# Designing a nanobody against a GAD-related domain-containing protein

Target, a GAD-related domain-containing protein: MPESIALQPFVDAYPPDPGVRVPGEAFLAYGVAHFPEALIELWRAHGLGFYGDQQIALVDPGVWTDSLQTWLGTGVTSIPFAVTSFGHIYHYDHVDGADRIQCLDPHFQNNVVIPGDMTDFFNQHLPSRSSHLADLRALRQGARDARGALAADEIYFFTPMLALGGQVRQENLDKGNGPVHLDIVHQMVRQHVHQR

Starting nanobody, numbered sequentially along its chain: AVQLQASGGGFVQPGGSLRLSCAASGFTFSSYNMGWFRQAPGKEREFVSAIDRSTGKAYYADSVKGRFTISRDNSKNTVYLQMNSLRAEDTATYYCAATKNFDFLAEEFDYWGQGTQVTVSS

Predicted structure:
Amino acid sequence: MPESIALQPFVDAYPPDPGVRVPGEAFLAYGVAHFPEALIELWRAHGLGFYGDQQIALVDPGVWTDSLQTWLGTGVTSIPFAVTSFGHIYHYDHVDGADRIQCLDPHFQNNVVIPGDMTDFFNQHLPSRSSHLADLRALRQGARDARGALAADEIYFFTPMLALGGQVRQENLDKGNGPVHLDIVHQMVRQHVHQR
Amino acid sequence: AVQLQASGGGFVQPGGSLRLSCAASGFTFSSYNMGWFRQAPGKEREFVSAIDRSTGKAYYADSVKGRFTISRDNSKNTVYLQMNSLRAEDTATYYCAATKNFDFLAEEFDYWGQGTQVTVSS
């Protein structure tokens, strides 16, 4: 009776937290229209919410689409599907017959393409030493010790923000609503660049 | 201020048709999924239909599939519900609503209209 899903290696490495929820039929139909089957299969098996003790969240795109558009422009067609505990937004589209997965980094204001398809992303990239999950493990634990666990759609960040000269220090760790914080970072970085 | 103004309700015999409209203002209409919910007296509000902001794909509760059709016109900031083959059990107040989320649970909708009454009786 046990069924292994395509993304089982991801689930094994980052088990679903308590409170993950399988979304309703309309969401799954939306997913079929926009995402590879491997992700739909993961949603059906476990659902939306935090994985790996809040290291990464599988999200409803509607929560994070405005942040993506604010940072990358209203012409962006890719759809956010996962967010790290520090607000890195993974977003997806299908370009020239292939999956394209990108990562928006609000702390260093870059957006990079991650090689491979959705299966490679979850099973190989996220567990790898080159991903934010590996790099952020100690910082996340420090943030959790200092500020407590995240509520839904919350992220950890630094105050002052790294984008404007803040430093990676435990006493600078804070948490709050992710979309709100990303909007503030974007506004503040725009003002700083304009003044140059 | 956000407003969702639902209209088009009325009295109709079983088997009849009605077309509901919902005119939106105060937000960027094309950035929202639009839906219809209904509530009969003494019952919980229930999902009827929704339409995706990105593709225009329509979703329906099982009880209305094949009889109701949702559509939207972004140039007029309006969502519609064409209701055909109406039955007594369709009697309810119908509410339009808007959400950015793609999981169409009632608690995930941000804005709600005042509703329009639909009464189906012989």

All structures and outcomes here are computed predictions, and none has been tested experimentally.

## 1. Y59L

The binder's Y59, in CDR2, rests against target A26. What happens when leucine replaces it?

Result: The variant is predicted to bind more weakly, so the starting design remains the running best. The calculation cannot place the variant reliably, which leaves its contacts unknown. Leucine may cover this helical surface less well than a flat ring.

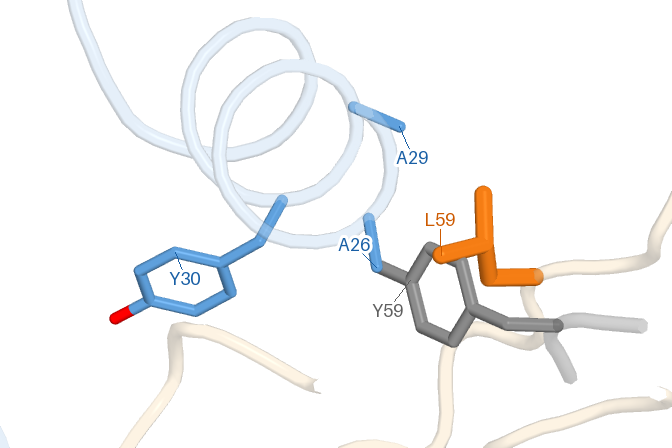
Y59L near target A26, A29 and Y30, with the old side chain gray, the new one orange and target residues blue. Here and below, any dashes link polar atoms that lie close in one sampled model; a bond that most other predictions lack is treated as absent in the text.

## 2. F102Y

In CDR3, the binder's F102 touches target F27, Y30, P61 and G62, and its backbone hydrogen-bonds to D60. What does adding a hydroxyl do?

Result: Predicted affinity is higher, and F102Y joins the running best. Tyrosine keeps all these contacts except P61. No new hydrogen bond explains the gain, though the hydroxyl may suit a partly exposed position.

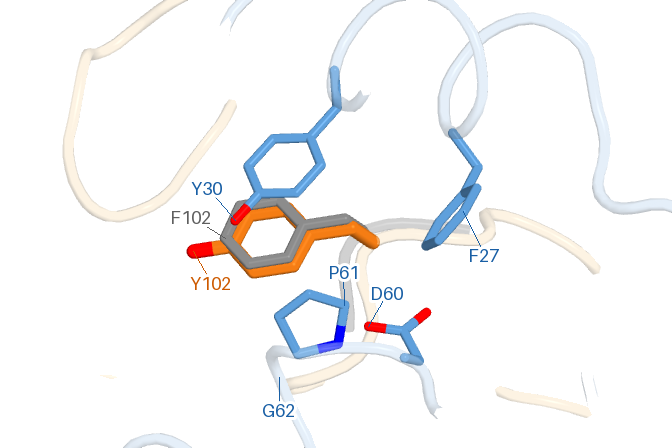
F102Y with target F27, Y30, D60, P61 and G62.

## 3. E108F

The binder's E108, in CDR3, only grazes target R21. How does phenylalanine compare?

Result: The variant is predicted to bind far more tightly, and E108F is carried forward. F108 lies against R21, and binder N101 gains a hydrogen bond to target D60. An aromatic face can pair well with arginine's flat, charged group, and may also help settle the loop.

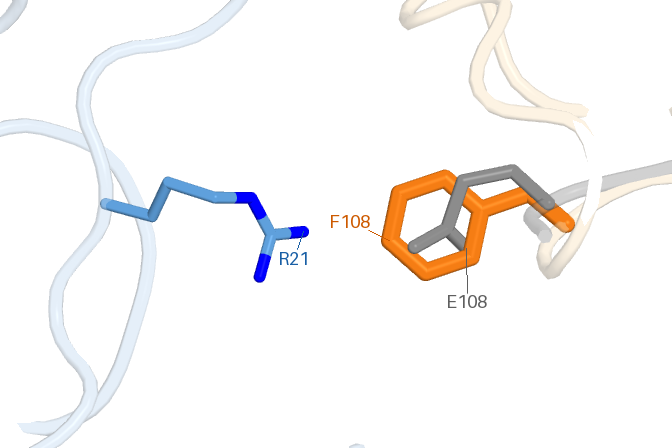
E108F beside target R21.

## 4. D103S

The binder's D103, in CDR3, contacts target P23 and F27. It hydrogen-bonds to the backbone of G24 and, through its own backbone, to D60. What if it becomes serine?

Result: The change is strongly disfavored by the calculation and is dropped. No dependable binding arrangement emerges. Serine is shorter and uncharged, so it probably cannot reproduce aspartate's hold on the target backbone.

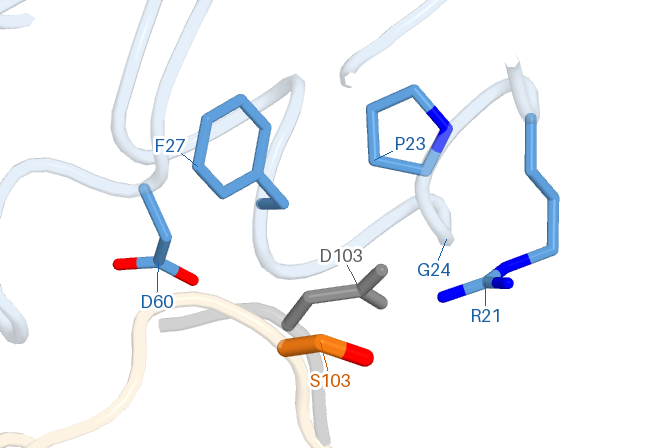
D103S laid onto the earlier design's pose, with target R21, P23, G24, F27 and D60.

## 5. N101Y

The binder's N101, in CDR3, sits against target D60 and hydrogen-bonds to it. How does the larger tyrosine fare?

Result: Predicted affinity is lower, so N101 stays. Tyrosine touches target D60 and V63 and hydrogen-bonds to D153. However, the bond to D60 disappears, as does the contact between binder L105 and target R21, suggesting that the ring shifts the loop.

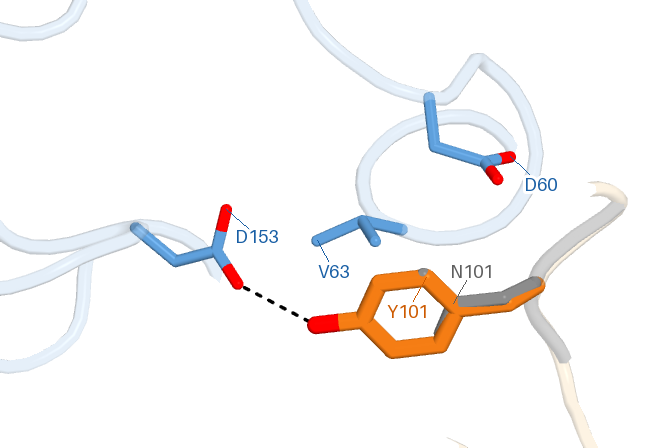
N101Y with target D60, V63 and D153.

## 6. D52L

The binder's D52, in CDR2, makes only glancing contact with target Y30. What follows from putting leucine here?

Result: Predicted affinity is essentially unchanged, and the running best keeps D52. Leucine finds no lasting partner on the target, while binder R53 gains a salt bridge with target D66. Position 52 seems to contribute little.

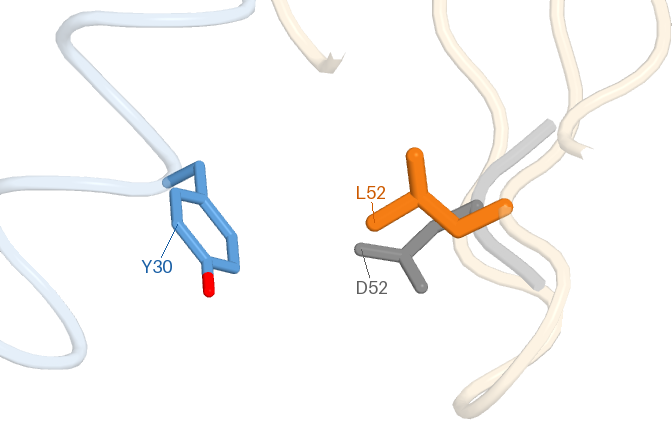
D52L near target Y30.

## 7. Y59R

The binder's Y59 leans on target A26. What does a long, positively charged arginine do in its place?

Result: The modelled interface deteriorates, and tyrosine is retained. Arginine still reaches A26, so the contacts alone do not explain the loss. A flexible chain may offer a poorer packing surface than a rigid ring.

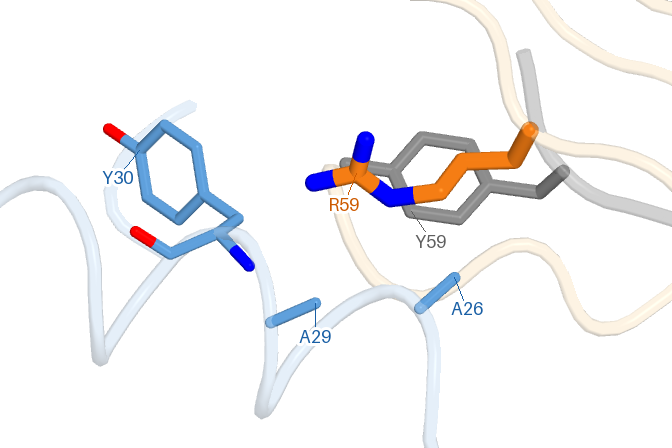
Y59R with target A26, A29 and Y30.

## 8. L105R

The binder's L105, in CDR3, lies along target R21. What happens if it too becomes arginine?

Result: The variant is predicted to bind more weakly and is set aside. R105 still touches R21 and adds a hydrogen bond to the backbone of target V22, while binder R53 forms a salt bridge with target D66. Repulsion between R105 and R21 probably outweighs these additions.

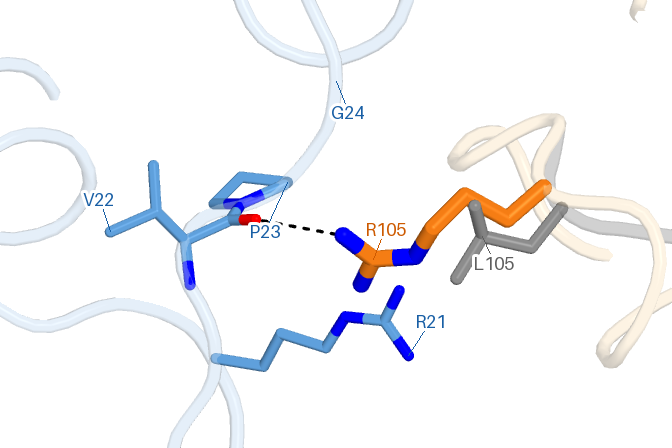
L105R with target R21, V22, P23 and G24.

## 9. Y102I

The binder's Y102 meets target F27, Y30 and G62, with a backbone hydrogen bond to D60. How does isoleucine compare?

Result: The calculation disfavors it, so Y102 remains. Isoleucine keeps those contacts and adds target P61, and binder R53 pairs with target D66. The contacts do not account for the loss, but a ring may fit against F27 and Y30 better than a branched chain.

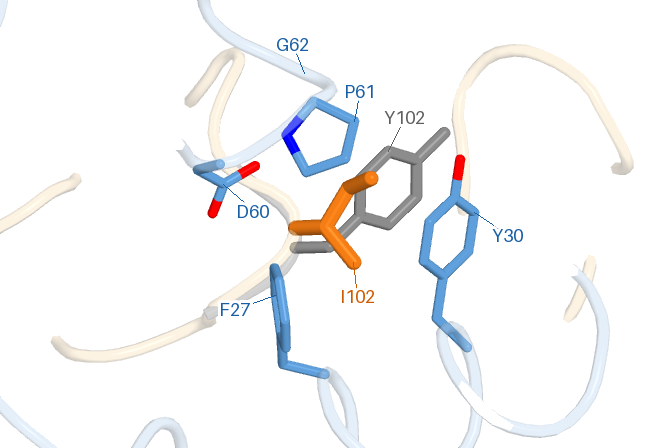
Y102I with target F27, Y30, D60, P61 and G62.

## 10. F108Q

The binder's F108 rests on target R21. What is the effect of neutral, polar glutamine?

Result: Predicted affinity is lower, and F108 is kept. Glutamine makes no persistent target contact, and binder N101 loses its hydrogen bond to target D60. This mirrors E108F, suggesting that the ring itself matters, beyond the removal of a negative charge.

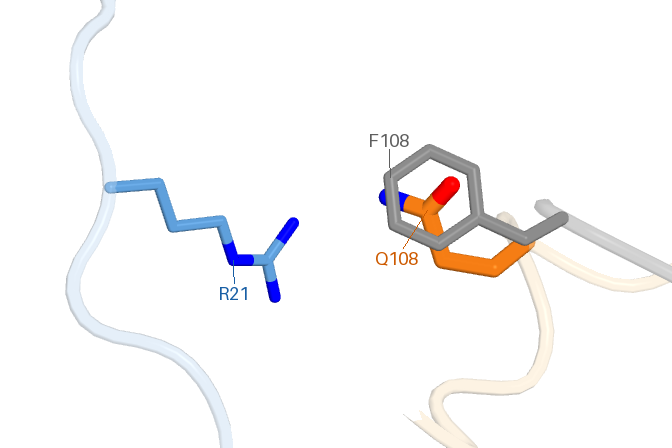
F108Q beside target R21.

## 11. F104Y

The binder's F104, in CDR3, touches target A26. What does tyrosine do here?

Result: The modelled interface improves, and F104Y enters the running best. Y104 touches the same alanine, so the contacts leave the gain unexplained. Its hydroxyl may be comfortable facing water while the ring preserves the packing.

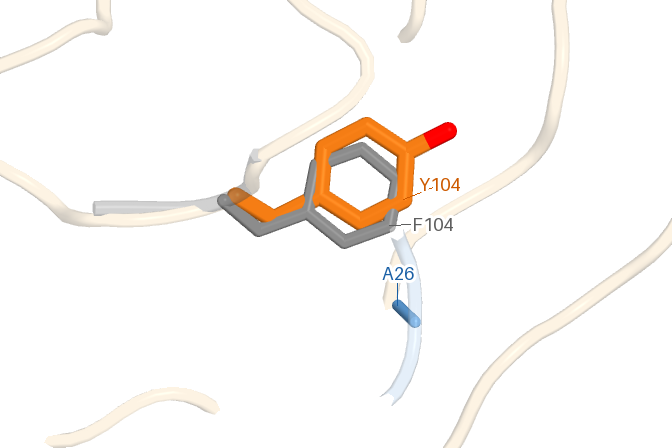
F104Y beside target A26.

## 12. Y102E

The binder's Y102 sits among target F27, Y30 and G62, its backbone bonded to D60. What if glutamate takes its place?

Result: Predicted affinity is far lower, and the change is not kept. The variant has no reliable placement on the target. Losing the ring while bringing a negative charge into an aromatic patch near D60 is the likely cause.

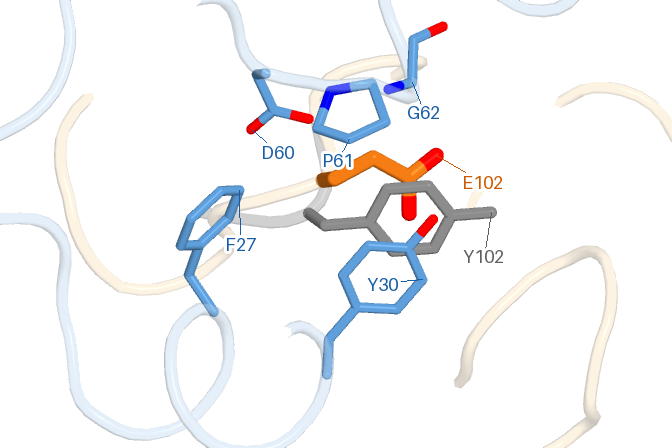
Y102E laid onto the earlier design's pose, with target F27, Y30, D60, P61 and G62.

## 13. Y59T

The binder's Y59 contacts target A26. How does threonine, smaller but also bearing a hydroxyl, perform?

Result: The variant is disfavored by the calculation, leaving the running best as it is. Threonine still touches A26, but presumably covers less of the helix than tyrosine does.

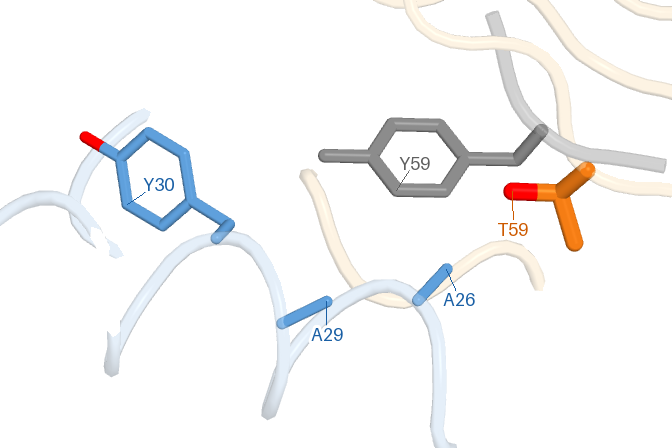
Y59T with target A26, A29 and Y30.

## 14. N101D

The binder's N101 touches target D60 and shares a hydrogen bond with it. What happens with aspartate, which has nearly the same shape?

Result: The variant is predicted to bind far more weakly, so asparagine stays. D101 remains against D60, but the hydrogen bond is gone and two negative charges now sit close together. Trading a hydrogen-bond donor for repulsion probably explains the large loss.

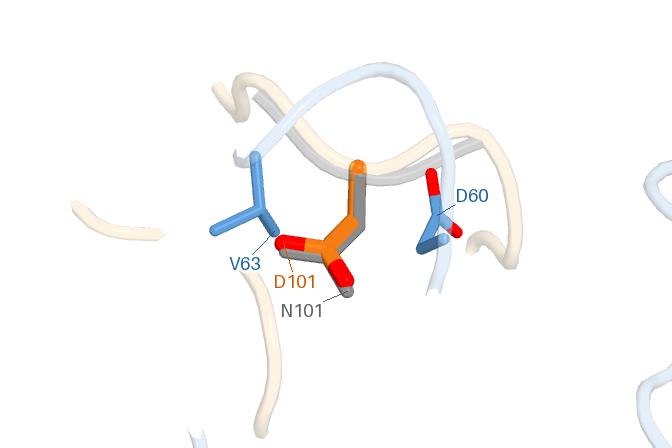
N101D with target D60 and V63.

## 15. Y59M

The binder's Y59 lies against target A26. How does flexible, hydrophobic methionine compare?

Result: Predicted affinity is lower, and Y59 is retained. Methionine touches both E25 and A26 of the target. Like leucine, arginine and threonine, it lacks a ring, which may be the weakness they share.

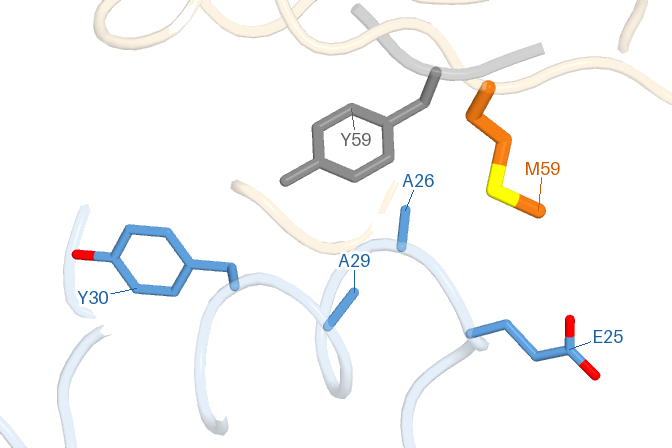
Y59M with target E25, A26, A29 and Y30.

## The best design and what the target wants

The best design overall carries F102Y, F104Y and E108F: AVQLQASGGGFVQPGGSLRLSCAASGFTFSSYNMGWFRQAPGKEREFVSAIDRSTGKAYYADSVKGRFTISRDNSKNTVYLQMNSLRAEDTATYYCAATKNYDYLAEFFDYWGQGTQVTVSS

It is predicted to bind far more tightly than the starting nanobody, and its interface is modelled with confidence.

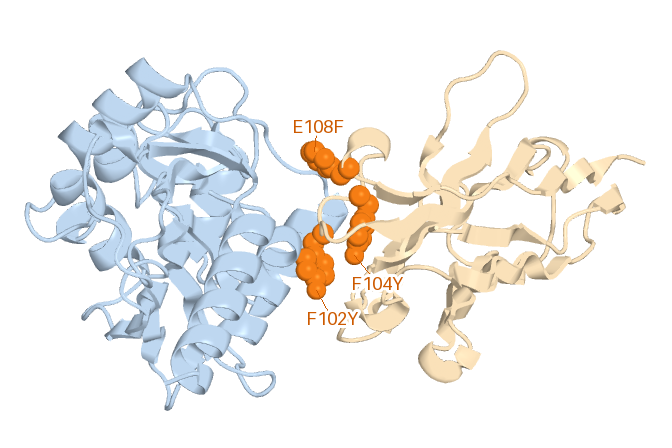
The final complex, with the target pale blue, the binder pale orange and the side chains changed by F102Y, F104Y and E108F as orange spheres.

The predictions favor an interface carried mainly by CDR3, with aromatic side chains facing the target helix that holds A26, F27 and Y30. Tyrosine is preferred to phenylalanine at binder positions 102 and 104, and to every replacement tried at 59. Phenylalanine is favored at 108, although its contact with target R21 is not among those seen in the final model.

The target's loops call for closely matched chemistry. The calculation favors asparagine at binder position 101 to hydrogen-bond with target D60, and leucine at 105 to lie against target R21. It also favors aspartate at 103, which in the final model bonds to the backbone of target G24 and forms a salt bridge with R21. Binder K100 pairs with target D66, and binder R53 bonds to the backbone of target G62, but neither was varied.

The predictions argue against negative charge at binder positions 101 and 102, positive charge at 105, a bulky ring at 101, serine at 103, and removing the rings at 59, 102 or 108. Extra contacts alone do not ensure higher predicted affinity, as shape and charge appear to matter more.